Changing a nanobody against a LytTR DNA-binding domain

A surface that mixes charged and greasy side chains poses a chemical problem: a binder must cover the hydrocarbon without leaving buried polar groups unpaired. The target here, a LytTR family transcriptional regulator DNA-binding domain-containing protein from Paenibacillus, presented such a surface across helices, strands and loops. All structures and outcomes below are computed predictions, untested by experiment.

Target sequence: MFLSLTKDVEGKSGFYQIKPDDVLYLSHEDGRVLFHLKNEEYTALGSLKYFYAALNASGYRYEKVDRNTVVNMDNVVLIDQNRGMLYFDEKISPYSKSCTIALTNYRSIVKQIMAINPSLIIN

Starting nanobody (VHH): QVQLAESGGGLVQPGGSLRLSCSASGGTFSDYTMGWYRQAPGKQRELVASIFKGDSGYTNYADSVKGRFTISRDNVEKRVYLEMNNLKPEDTAVYYCNAVSSDGDYWGQGTQVTVSS

Folding the sequences together gives this model.
Amino acid sequence: MFLSLTKDVEGKSGFYQIKPDDVLYLSHEDGRVLFHLKNEEYTALGSLKYFYAALNASGYRYEKVDRNTVVNMDNVVLIDQNRGMLYFDEKISPYSKSCTIALTNYRSIVKQIMAINPSLIIN
Amino acid sequence: QVQLAESGGGLVQPGGSLRLSCSASGGTFSDYTMGWYRQAPGKQRELVASIFKGDSGYTNYADSVKGRFTISRDNVEKRVYLEMNNLKPEDTAVYYCNAVSSDGDYWGQGTQVTVSS
Repeated sequence: MFLSLTKDVEGKSGFYQIKPDDVLYLSHEDGRVLFHLKNEEYTALGSLKYFYAALNASGYRYEKVDRNTVVNMDNVVLIDQNRGMLYFDEKISPYSKSCTIALTNYRSIVKQIMAINPSLIIN
Repeated sequence: QVQLAESGGGLVQPGGSLRLSCSASGGTFSDYTMGWYRQAPGKQRELVASIFKGDSGYTNYADSVKGRFTISRDNVEKRVYLEMNNLKPEDTAVYYCNAVSSDGDYWGQGTQVTVSS
């Protein structure tokens, strides 16, 4: 399955075909949804709720981890408990993409990721 | 708020089979990732099997139970099952049903499974 996404909110870049498996996380910013890949970002008009529902109905495993953030749980590699951060790579660098985990729901969010991703590292 | 009730535990001989059932009430059942956990005396509770929310059928198993245990769910009847085959003494534990989402984490009371000759 592929998503047709653009690189700009006006659609001037044209469409790119993106596999949901390659997406690390979604964020909602300024009335649009950003799709964050390892080295790239794409945009779509719409809501996190819409894409969250559509992706999960399509057989992917996405979950809300913070107010404006939905992760692809299959791509989460590491959770840093002291910082309340999740990462998509075991070796963290200044260039590593990361997401905050909502403090109020921290335990249930982490437990859900652990339940579906048994190789998750928690340090 | 979700309430969970387990059934189907008991005493069984090594090599035997049991089927655990967990009924759910309250909340929207299909929104929850369901799991079976177990706790043997003096040990920490451990994940046995999980099944992702919705209808995908995506499952995970602890290495110690792969090929012997099967988790399944019925979103219409709001039930989750654990089919346990080729049971071993080390499977002896209290088995707990769990429902988890980003918004909550709920547990049943547990059901005892004892595997002994």

Residues are numbered sequentially along each chain, not by an antibody scheme. Every change was made in the binder, starting from the best design so far.

1. F52W and Y58H changed neighboring aromatics in CDR2. F52 lay against the target's R61, M73 and I116, and Y58 against R61 and I116. The resulting binder was predicted to be far looser than the starting design. It had no reliable binding orientation. A bulkier ring at 52 or a smaller, more polar one at 58 may have spoiled the fit.

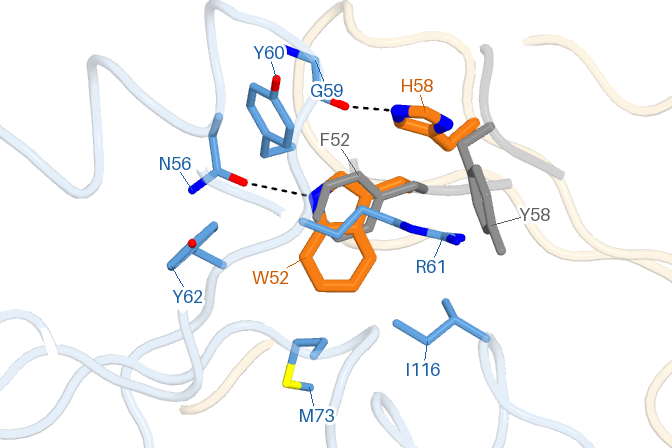
F52W and Y58H near target R61, M73 and I116, with old side chains gray, new ones orange and target residues blue. Only one of the repeated predictions is pictured each time, with dashes for its possible hydrogen bonds; the description keeps to bonds found in a majority of the models.

2. T33M in CDR1 came with S101Y in CDR3. T33 hydrogen-bonded to the target's Q112, while S101 only grazed S108 and Q112. The pair was expected to lower affinity sharply. No convincing complex emerged. Methionine cannot supply threonine's hydroxyl, though crowding by the tyrosine was also possible.

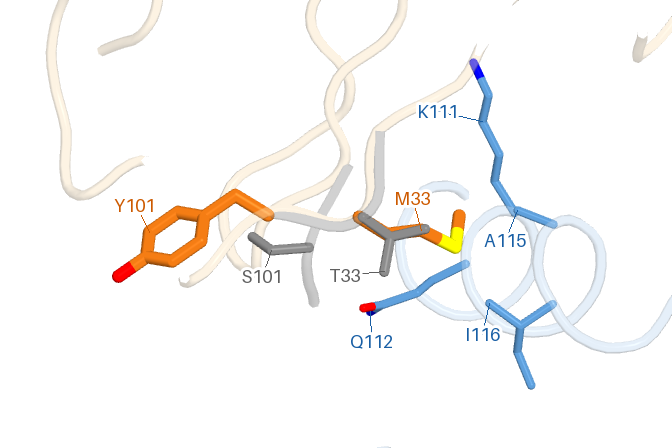
T33M and S101Y laid onto the earlier pose, near target K111, Q112, A115 and I116.

3. S50T and Y58L both altered CDR2. S50 hydrogen-bonded to the backbone of the target's A115, and Y58 rested on R61 and I116. The model suggested that affinity ended up far lower than before. The binder's placement was uncertain. Threonine's extra methyl may have crowded the backbone, or leucine may have been a poor substitute for a flat ring.

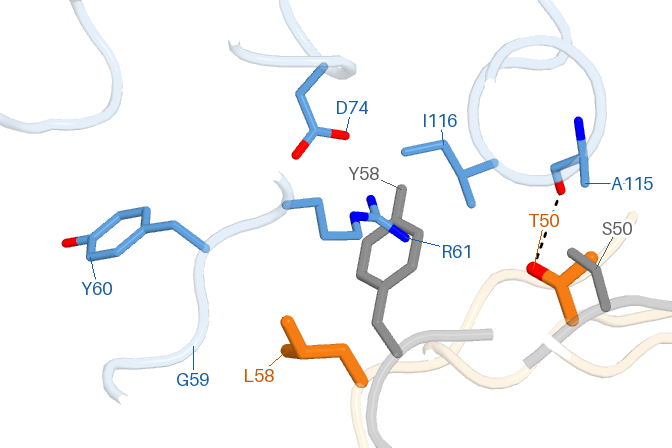
Y58L and S50T near target R61, A115 and I116.

4. F52E was paired with S101Y, replacing the ring against the target's R61, M73 and I116 and the serine near S108 and Q112. In the prediction, these changes seemed to hurt badly. No dependable complex formed. Charge among greasy neighbors is costly, but S101Y, shared with trial 2, could also have been responsible.

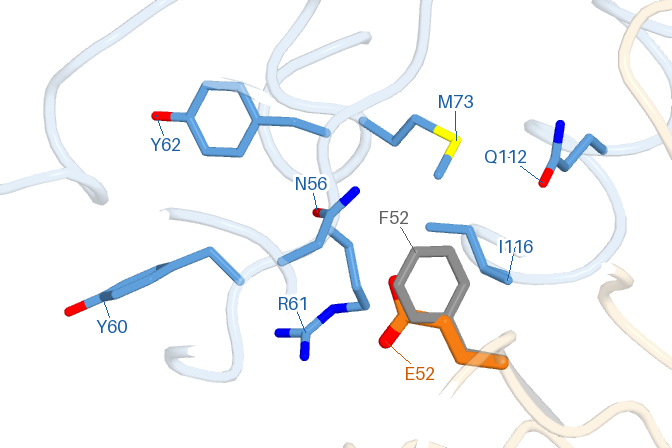
F52E laid onto the earlier pose, near target R61, M73 and I116.

5. N98R and D103T changed CDR3 residues that only brushed the target, N98 at K111 and D103 at N105 and S108. This binder was computed to be much looser than the best design so far. Its position was unresolved. Adding a positive charge and removing a negative one may have been unfavorable near the target's K111.

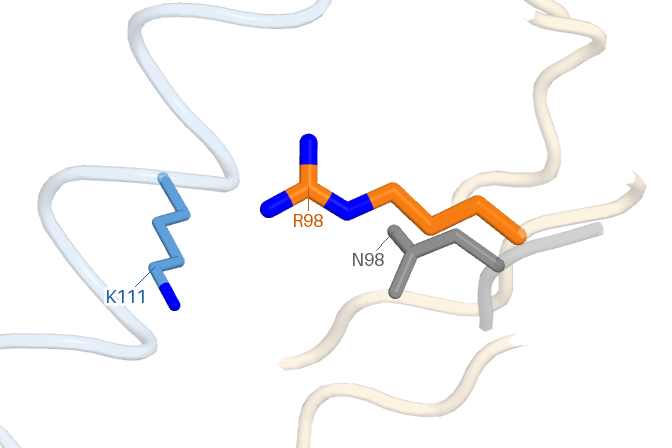
N98R beside target K111.

6. T33Y and S102I enlarged two small polar residues. T33 bonded to the target's Q112, while S102 touched E63 and made a backbone hydrogen bond to S108. Affinity was expected to fall steeply. The binder found no trustworthy placement. As in trial 2, position 33 had grown and lost its short hydroxyl, but the isoleucine's effect could not be separated.

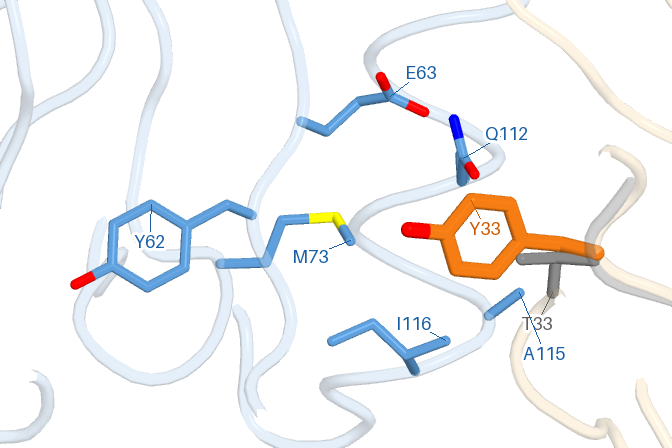
T33Y laid onto the earlier pose, near target Q112, A115 and I116.

7. F52Q and V100H put polar groups at two hydrophobic positions. F52 met the target's R61, M73 and I116, and V100 in CDR3 sat against helical S108, K111 and Q112. The model suggested a large drop in affinity. With no reliable complex to inspect, lost hydrophobic contact at either position was a plausible cause.

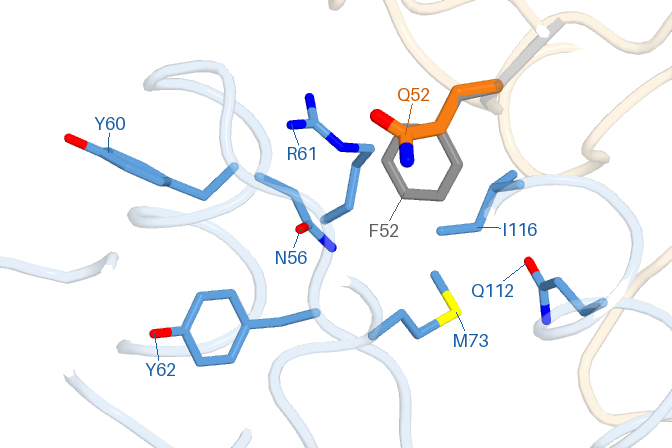
F52Q laid onto the earlier pose, near target R61, M73 and I116.

8. V100T and D103L replaced the valine against the target's S108, K111 and Q112 and the aspartate skimming N105 and S108. The changes seemed to hurt predicted binding severely. The arrangement of the chains was uncertain. Threonine nearly matches valine in shape, so its polarity or the lost charge at 103 was the likelier problem.

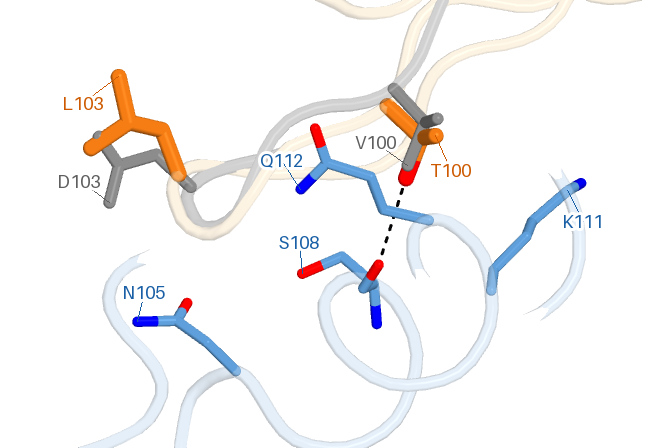
V100T and D103L near target N105, S108, K111 and Q112.

9. F52L and V100K altered the binder's contacts with the target's R61, M73 and I116 and with S108, K111 and Q112, respectively. The result was predicted to bind far more loosely. No credible complex appeared. Leucine lacks a flat face, and the new lysine may have repelled the target's K111.

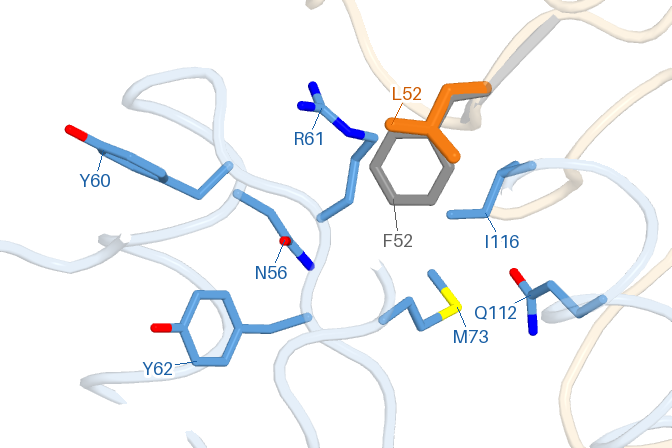
F52L laid onto the earlier pose, near target R61, M73 and I116.

10. F52V shortened the side chain touching the target's R61, M73 and I116, and D103L removed the acid near N105 and S108. Together they were expected to reduce affinity greatly. The binder had no settled orientation. Valine may have left a gap, although D103L had also accompanied the loss in trial 8.

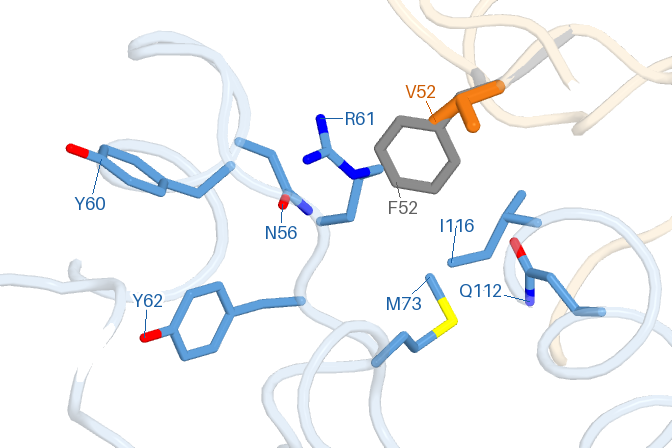
F52V laid onto the earlier pose, near target R61, M73 and I116.

11. S50Y and D103A replaced the serine bonded to the target's A115 backbone and the aspartate near N105 and S108. The model put affinity far below its previous level. No dependable complex resulted. Tyrosine may not have fitted where serine approached the helix so closely, and position 103 had again lost its charge.

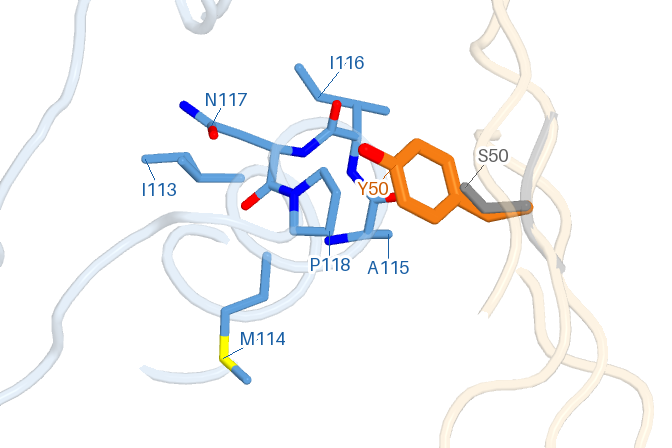
S50Y laid onto the earlier pose, near target A115, I116 and P118.

12. Y58N alone replaced the ring lying against the target's R61 and I116. The change seemed to hurt, plainly weakening predicted binding. Asparagine still touched R61 and gained a hydrogen bond to the target's G59 backbone, but both it and the binder's F52 lost contact with I116. The new bond apparently did not repay the lost hydrophobic cover. The starting design remained the best so far.

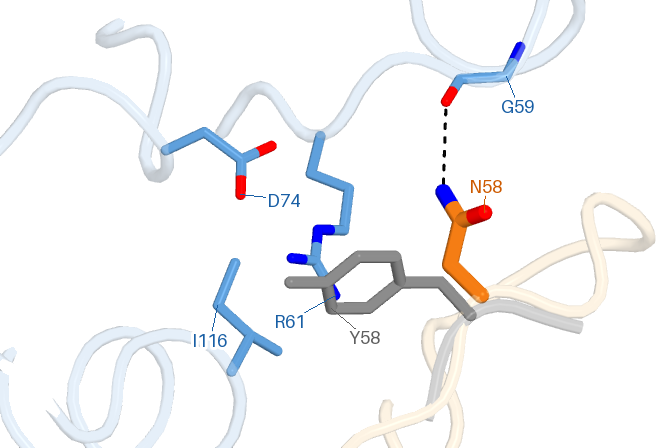
Y58N near target G59, R61 and I116.

13. S102H and D105Y changed CDR3. S102 touched the target's E63 and bonded through its backbone to S108, while D105 formed a salt bridge with K111. The resulting binder was predicted to be tighter, and both changes were carried forward. H102 kept serine's contacts and also reached the target's K64. Y105 lay against R107, S108 and K111, but the salt bridge disappeared, as did contacts from the binder's Y37, V100 and W107 to K111. The added surface of one or both rings presumably outweighed these losses.

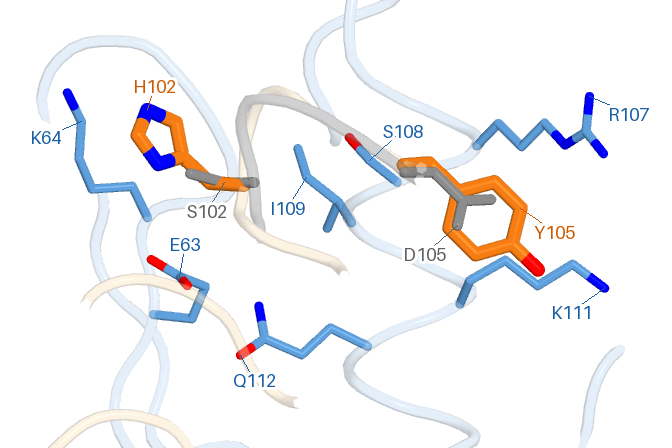
S102H and D105Y near target E63, K64, R107, S108 and K111.

14. D103Y alone replaced the aspartate that lightly touched the target's N105 and S108. It was expected to lower affinity drastically. The binder could no longer be placed reliably, which such slight contacts did not explain. Since threonine, leucine and alanine here had also accompanied large losses, the acid may have mattered for charge or loop shape.

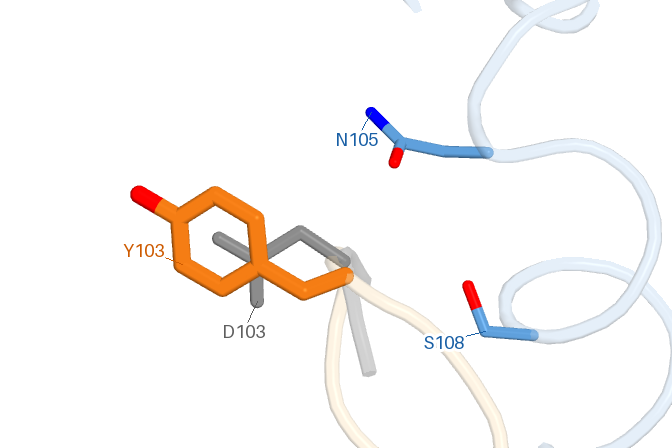
D103Y laid onto the earlier pose, near target N105 and S108.

15. H102Y replaced the histidine touching the target's E63, K64 and S108, and Y105D reverted the tyrosine against R107, S108 and K111. The model suggested higher affinity than before, making this the best design so far. Y102 left E63 but lay against the target's K64, V65, N105 and I109, with side-chain and backbone hydrogen bonds to N105 and the backbone bond to S108 intact. The binder's D105 regained its salt bridge, and V100 and W107 touched K111 again. Either change could have supplied the gain.

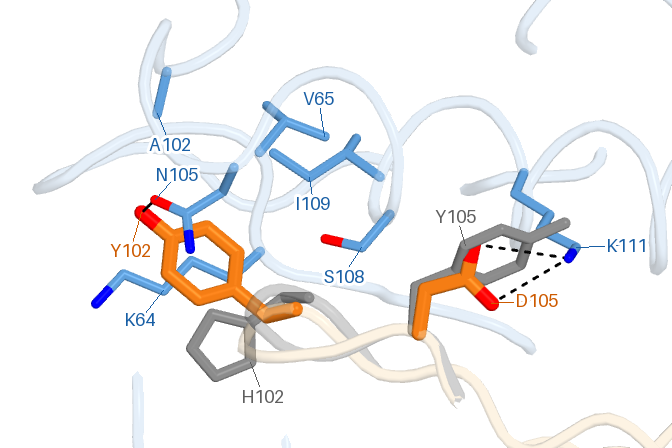
H102Y and Y105D near target K64, V65, N105, I109 and K111.

16. G104A added a methyl group to a CDR3 glycine that grazed the target's S108. The change seemed to help predicted binding and was kept. Alanine made equally slight contact, and the binder's Y102 lost its backbone bond to the target's N105, so contacts did not account for the gain. Alanine may have steadied the loop by restricting its backbone.

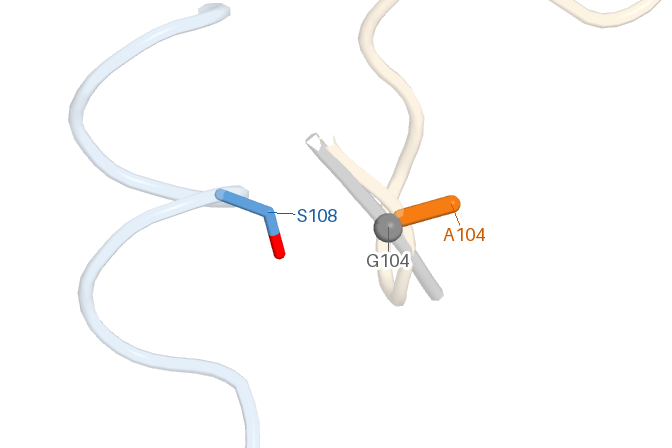
G104A beside target S108.

17. Y102H came with D103E. Y102 touched the target's K64, V65, N105 and I109 and bonded to N105 and S108, while D103 skimmed N105 and S108. This binder was predicted to be about as tight as the best design so far, which stayed in place. H102 lay against E63 and K64 and kept the S108 bond. E103 remained peripheral, and its tolerance fitted the idea that this position favored a negative charge.

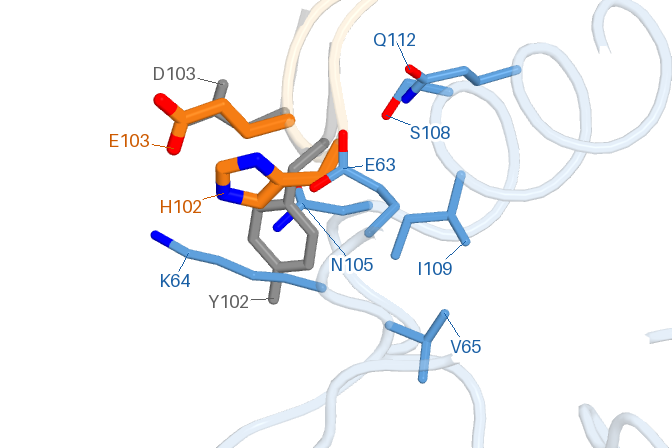
Y102H and D103E near target E63, K64, N105 and S108.

18. Y102H alone replaced the tyrosine spanning the target's K64, V65, N105 and I109. It was expected to leave affinity essentially intact and was not adopted. Histidine again met E63 and K64 and kept its S108 bond, though the binder's S101 lost a backbone bond to S108. Either ring apparently served, which hinted that trial 15 owed more to restoring D105. Comparison with trial 17 also indicated that D103E was roughly neutral.

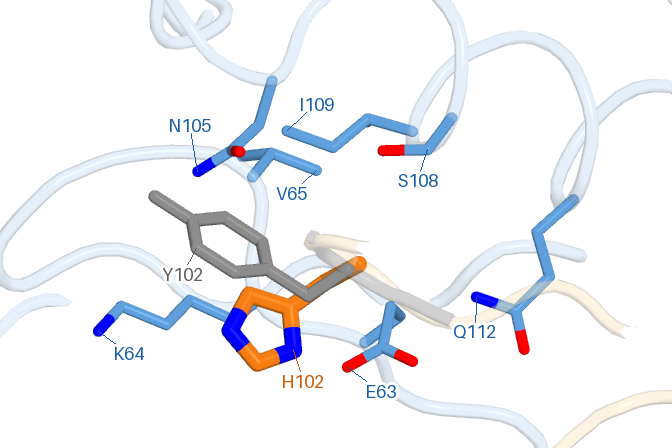
Y102H near target E63, K64, V65 and I109.

19. F52S and Y102W changed two rings. F52 now touched the target's N56 as well as R61, M73 and I116, and Y102 lay along K64, V65, N105 and I109. The model suggested far lower affinity than before. No convincing complex remained. Serine probably left the hydrophobic patch uncovered, though tryptophan may also have been too large.

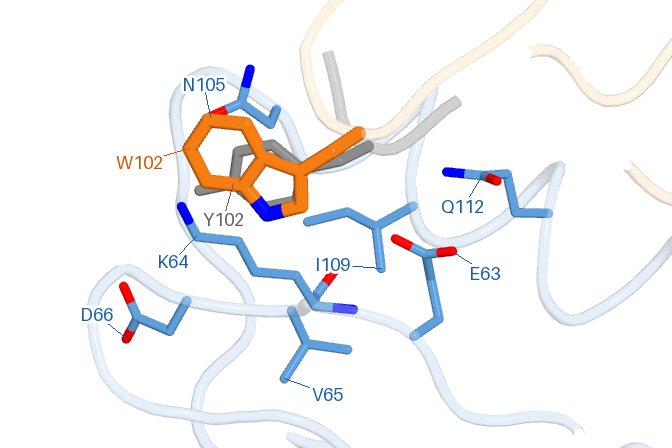
Y102W laid onto the earlier pose, near target K64, V65, N105 and I109.

The best design overall came from trial 16 and differed from the start by S102Y and G104A. It was predicted to bind far better, with a confidently modelled interface.

Final sequence: QVQLAESGGGLVQPGGSLRLSCSASGGTFSDYTMGWYRQAPGKQRELVASIFKGDSGYTNYADSVKGRFTISRDNVEKRVYLEMNNLKPEDTAVYYCNAVSYDADYWGQGTQVTVSS

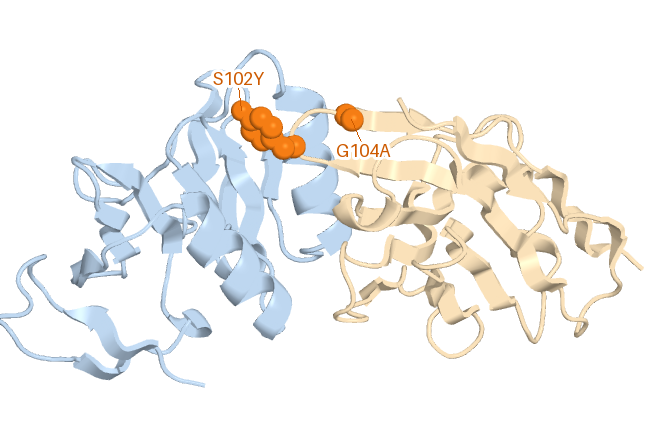
The final complex, with the target pale blue, the binder pale orange and side chains that differ from the start as orange spheres.

Against this target, the predictions favored keeping the binder's F52 and Y58 as aromatic cover for the target's R61 and I116, with F52 also reaching M73. They favored small hydroxyl residues at binder positions 33 and 50, bonded to the target's Q112 and A115 backbone, and a compact hydrophobic valine at 100. Only Y58 among these was changed alone, so the other preferences were less certain. The binder's K53, paired with the target's E63, and framework residues Y37, L47, N60 and W107 also supported the interface but were never varied.

The predicted gains came in CDR3, which did best with tyrosine or histidine at 102 reaching the target's K64, an acid at 103, alanine at 104 and aspartate at 105 paired with the target's K111. The predictions argued against trading hydrophobic cover of I116 for a hydrogen bond, enlarging the small polar residues, bringing positive charge near K111, or treating the binder's D103 as dispensable because it made so little contact.